# A minibinder against an ArnR1-like winged helix-turn-helix protein

The binder covers a surface formed by two helices, adjoining loops and a few strand residues of an archaeal ArnR1-like winged helix-turn-helix domain-containing protein. The 66-residue minibinder meets it with helix 1, an acidic loop and helix 3. All structures and binding changes here are computed, not measured in the lab.

Target sequence: MLYKKKHDKVPYRSYNDLKRLVLYALMKLVKKAKGSCVTFTSKKIAITAGLPVQPILLTVIRDILDGLCDNKLILRYSKSSHGIKYMIVSTSPLWKYLKSLSDFQEVEVYKIEKIGEVAISTK

Starting binder: QSIDELFNMAVNLEEMMGEAAWEDDDDEEEEEALAAAQGVSPEMWRRYRRLRKQYIKALKENDRQQ

## The loop and helix 3

The first candidate is D24H/D26L/R52V/Y55D. Binder D24 and D26 form salt bridges with target R62 and K79, R52 rests on target I56 and T59, and Y55 hydrogen-bonds to the target Y12 backbone while covering target I56 and V60. This binder is predicted to underperform the starting design by far, and is dropped. It has no reliable placement, plausibly because charge pairing and aromatic packing disappear together.

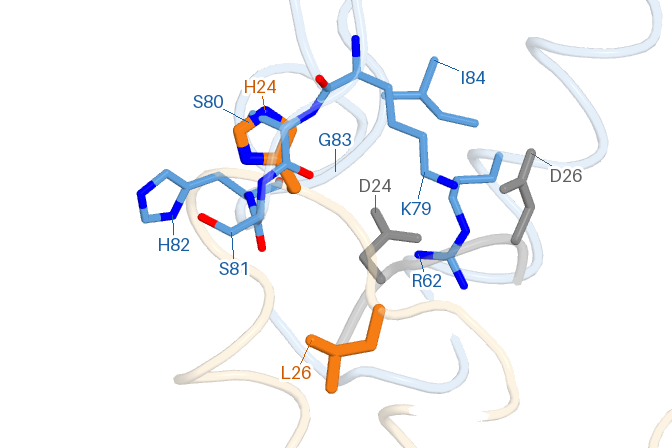
D24H/D26L, laid onto the earlier pose near target R62 and K79, with old side chains gray, new ones orange and target residues blue. In every panel, a dashed line is a polar contact in that particular model; some don't hold up in repeat predictions, and the text doesn't count them.

In W22Y/E31A, the old W22 lies against target V53, P55 and L58, while E31 has no lasting contact. The predicted effect on binding is favorable, making this the best design so far. Y22 keeps P55 and L58 and hydrogen-bonds to the V53 backbone. That bond may explain the gain, though the replacements are not separated.

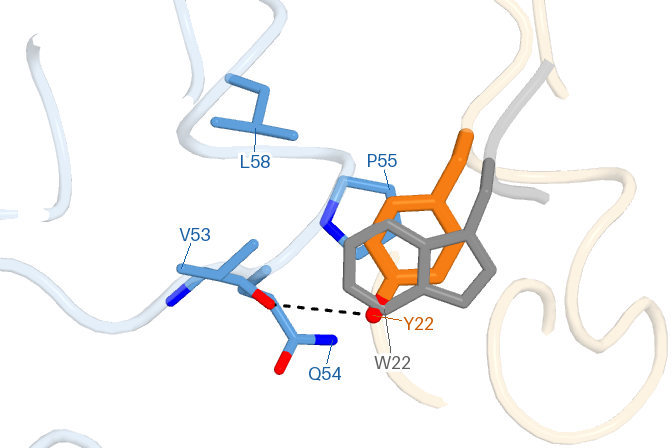
W22Y beside target V53, P55 and L58.

A21G/D63E changes A21, which touches target P55, and binder D63, which meets target Y15 and N16 and bonds to the latter's backbone. Binding is expected to stay level with the best design so far, which stands. G21 only grazes P55, and E63 keeps its packing without the hydrogen bond, so these details seem dispensable.

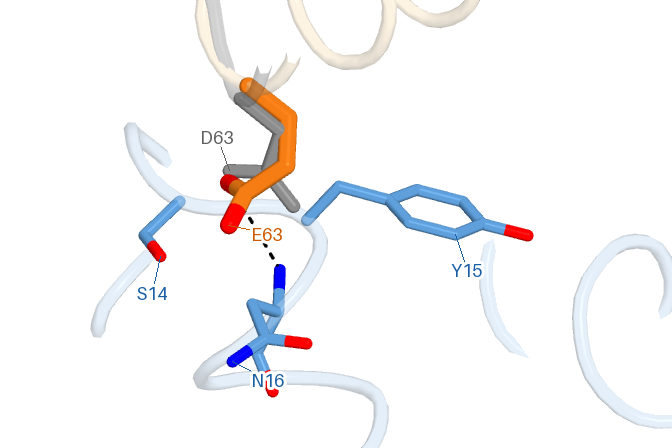
D63E beside target S14, Y15 and N16.

## Helices 1 and 3

Next is E14D/L59E. Binder E14 hydrogen-bonds to target Q54 and the target I56 backbone, and L59 nestles among target R13, S14, Y15 and V60. The candidate is predicted to fall far short of the best design so far. No dependable complex emerges. Aspartate may lack the reach, and glutamate puts charge where leucine was sheltered.

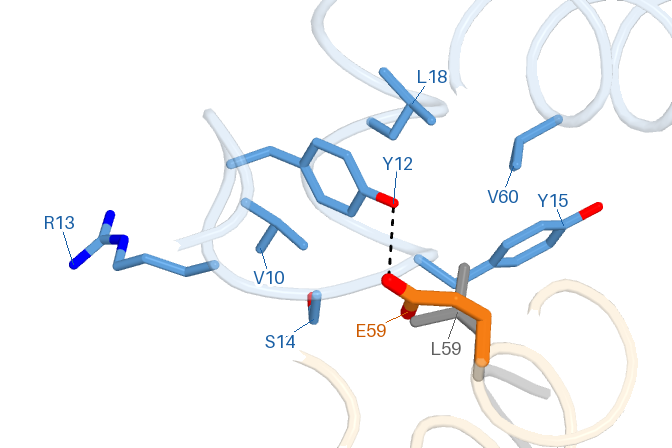
L59E among target R13, S14, Y15 and V60.

In F7Q/E23Y/L34E/I56Q, binder F7 starts against target Y12, I56 and L57, and binder I56 against target T59, V60 and D63. E23 and L34 merely brush target S81. The modelled effect is strongly unfavorable. Q7 makes only glancing contacts, and Q56 bonds to target D63 but leaves T59 and V60. Binder E14 and Y55 also lose hydrogen bonds. Polar amides probably substitute poorly for this hydrophobic packing.

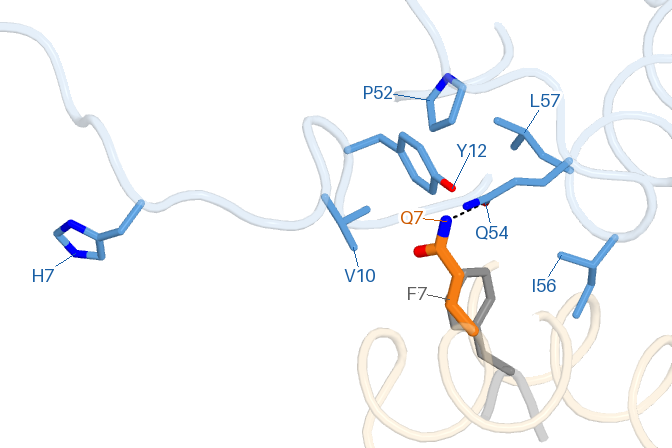
F7Q near target Y12, Q54, I56 and L57.

Y22M/R52M/L59Q/K60H alters Y22 at target P55, R52 at target T59, L59 at target Y15, and K60, which pairs with target D63. Binding is expected to decrease sharply. With no trustworthy pose and several contact sites changed, no single cause can be assigned.

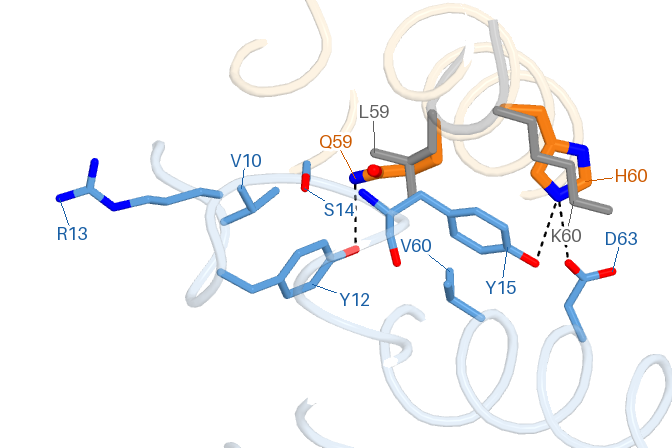
L59Q/K60H near target Y15, V60 and D63.

E14D/Y55F/K60H changes the residues that bond to target Q54 and I56, Y12, and D63, respectively. This binder is predicted to trail the best design so far by a wide margin. D14 still touches target P55, F55 target I56 and V60, and H60 target Y15, but their hydrogen bonds and salt bridge are gone. Packing alone appears insufficient.

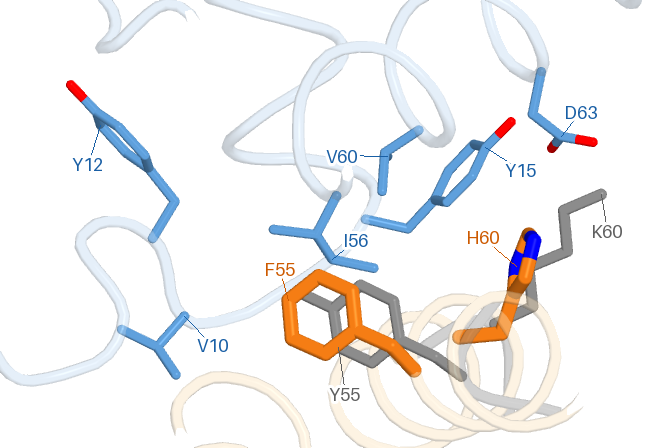
Y55F/K60H near target Y12, Y15, V60 and D63.

D4G/L59A replaces D4, which bonds to target Y12 and pairs with target R13, and L59, seated between target R13 and V60. The predicted effect is highly unfavorable. G4 only skims target V10, and A59 retains just target Y15. Binder Y55 and N62 lose their bonds to the target backbone, suggesting that the smaller residues loosen the whole patch.

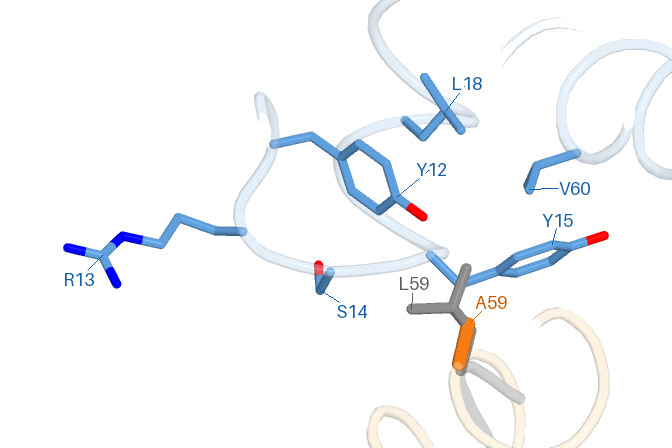
L59A near target R13, Y15 and V60.

I3G/A21V/R52D/L59F changes I3 at target R13, A21 at target P55, R52 at target I56 and T59, and L59 at target Y15 and V60. Binding is expected to drop steeply, and the design from W22Y/E31A stands. The candidate cannot be placed with confidence. Phenylalanine may fit the leucine site poorly, but any of the other replacements could contribute.

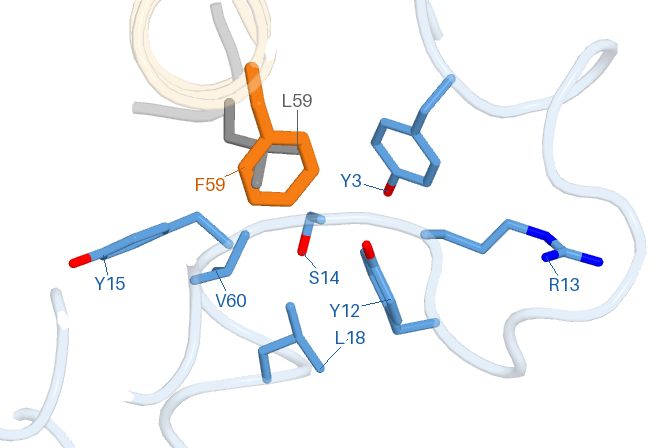
L59F among target Y12, R13, Y15 and V60.

## The loop and its flanking helices

In M16I/D25E/Q54M, only D25 starts with a steady contact, a salt bridge to target K79. This binder is predicted to outbind the best design so far, and takes its place. E25 hardly reaches K79, and binder I16 and M54 stay off the target. Binder V11 gains target H7 and Q54, and E15 gains target Y3. The replaced residues' contacts do not explain the gain, which may be indirect.

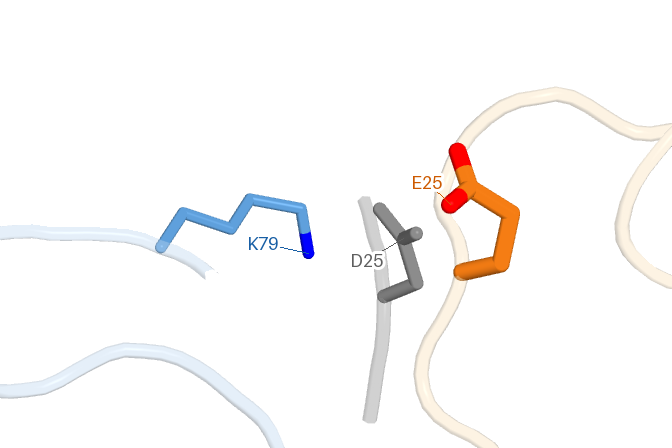
D25E near target K79.

E14Q/D24E/L59H/D63H alters E14 at target Q54 and I56, D24 at target R62, L59 at target V60, and binder D63, which bonds to the target Y15 and N16 backbone. The computed effect is strongly unfavorable, with no credible pose. Lost acidic groups and a polar ring at position 59 are both plausible causes.

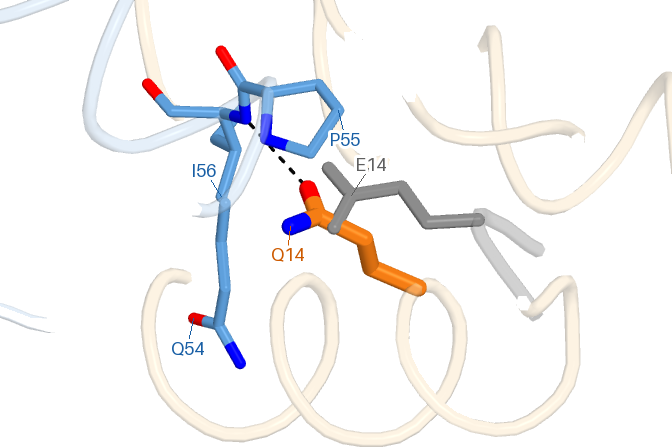
E14Q beside target Q54, P55 and I56.

E25I/D26E/R52I/L59D replaces E25 and D26 near target K79, R52 on target I56 and T59, and L59 against target R13 through Y15 and V60. Binding is expected to decrease greatly. The pose shifts: I25 meets target S81, E26 touches K79 without a salt bridge, and I52 keeps only T59. D59 bonds to target Y12 and Y15 but leaves V60. New hydrogen bonds apparently cannot repay the lost packing and charge pairing.

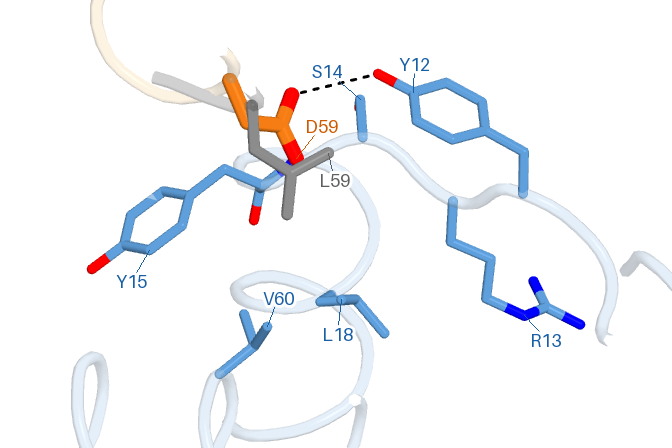
L59D near target Y12, S14, Y15 and V60.

In Q1P/A10I/E23I/R52K, A10 touches target I56, and R52 lies on target I56 and T59, near the like-charged target R62. Q1 and E23 make no stable contact. The candidate is predicted to bind better and becomes the best design so far. I10 stays on I56, K52 adds a hydrogen bond to T59, and binder D26 gains a salt bridge with target R76, although D4 and F7 lose some contacts. The larger hydrophobe and new polar contacts may all help, but none is isolated.

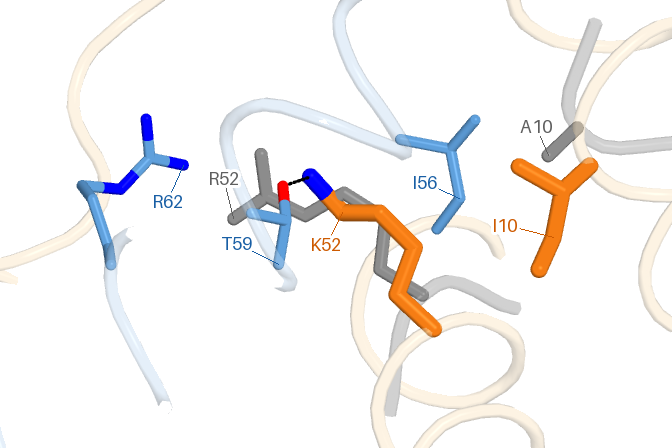
R52K and A10I beside target I56, T59 and R62.

## The interface rim and helix 2

V11T/E29D changes residues that now lack steady target contacts. No effect on binding is predicted, and the candidate is set aside. T11 only brushes target I56 and D29 stays clear, consistent with peripheral roles.

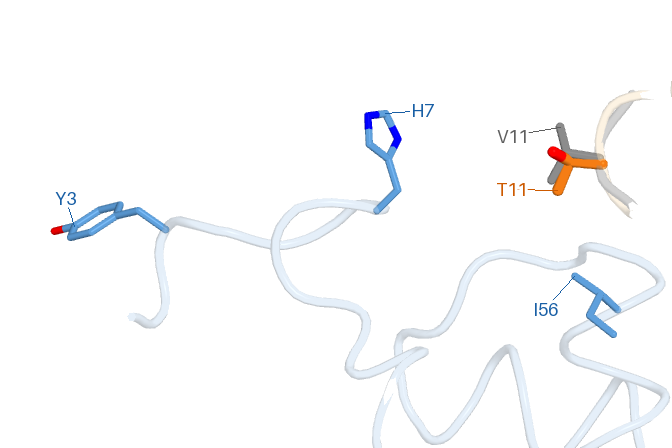
V11T near target Y3, H7 and I56.

E15D/I56H replaces E15, currently without a firm contact, and binder I56, which covers target T59, V60 and D63. Binding is expected to decrease relative to the best design so far. D15 grazes target K6 and Q54, while H56 bonds to target D63 but loses T59. Binder D26 also loses target R76. As with glutamine, a polar bond here seems a poor trade for isoleucine's packing.

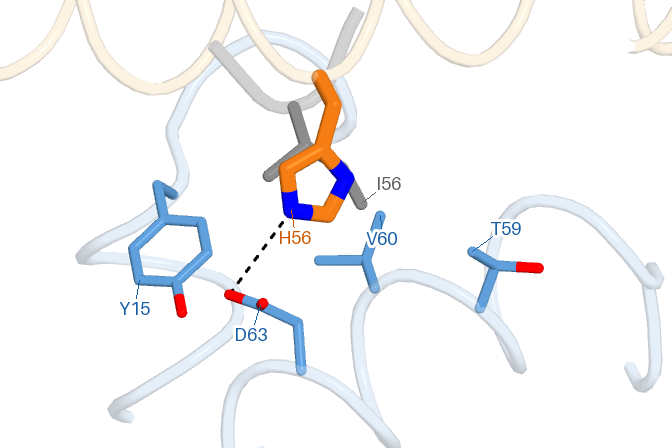
I56H beside target T59, V60 and D63.

A37G/K57A changes residues with no regular target contact. This binder is predicted to match the best design so far, which is kept. Neither new residue engages the target, the likely reason.

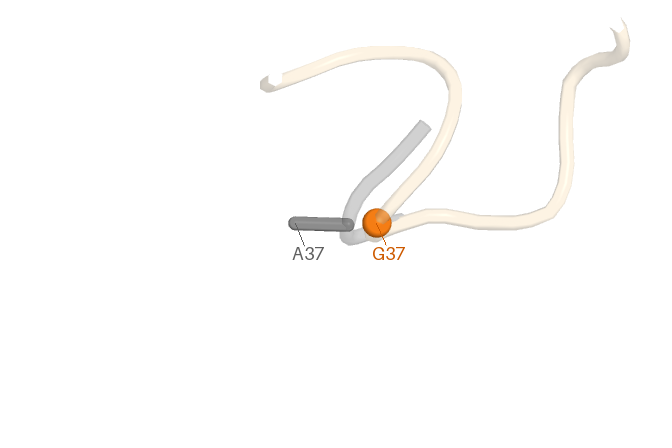
A37G, with no target residue close enough to draw.

E29D/Q65N also alters positions without lasting contacts. The modelled effect is neutral, so it is not adopted. Both conservative replacements stay off the interface, and an added contact between binder E14 and target I56 seems to matter little.

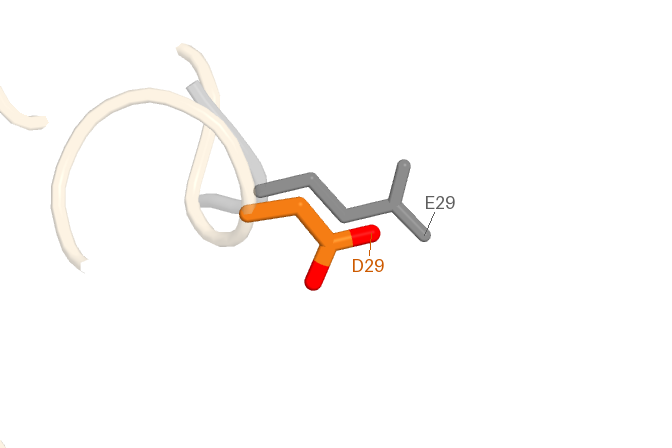
E29D, with no target residue near enough to show.

In A37G/R49L, neither old residue holds the target. Binding is expected to stay level, and the best design so far remains. The new residues form no steady contacts either, and binder D63 lets go of target S14 without apparent cost.

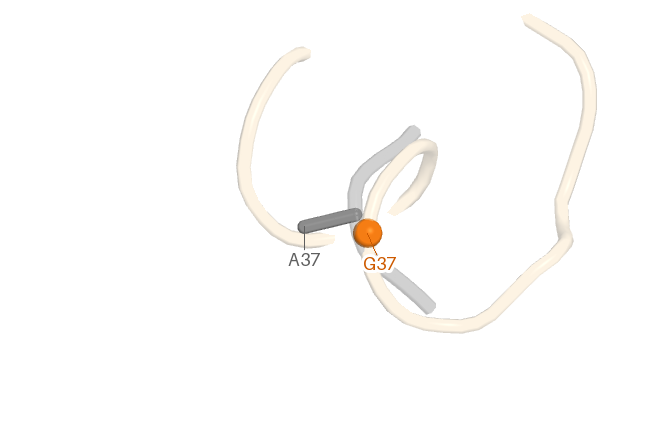
A37G, with no target residue within drawing range.

## What this target wants

The overall best design carries Q1P/A10I/M16I/W22Y/E23I/D25E/E31A/R52K/Q54M. It is predicted to bind far better than the start, with a confidently modelled interface.

Final binder: PSIDELFNMIVNLEEIMGEAAYIDEDDEEEAEALAAAQGVSPEMWRRYRRLKKMYIKALKENDRQQ

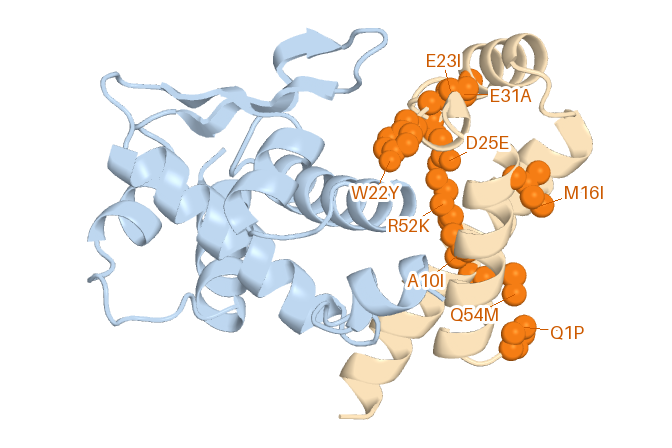
The final complex, with the target pale blue, the binder pale orange and side chains that differ from the start as orange spheres.

The predictions favor hydrophobic coverage of the target's Y12, Y15, I56 and V60, supplied by binder F7, I10, Y55, I56 and L59. Every candidate replacing L59, whether with a smaller, larger or polar residue, fares far worse in the models, though always alongside other changes.

Around that core, they favor side chains that bond to exposed target backbone: E14 to target I56, Y22 to target V53, Y55 to target Y12, and N62 to target R13. Charges are best matched, with D4 facing target R13, D26 facing target R76 and K79, and K60 facing target D63. Lysine at binder position 52 appears to suit target T59 despite the nearby target R62.

The predictions argue against making binder positions 7, 56 or 59 polar, shortening E14, or stripping the hydrogen bonds and salt bridges around the core. Binder positions 11, 21, 29, 37, 49, 57, 63 and 65 appear to tolerate the replacements tried.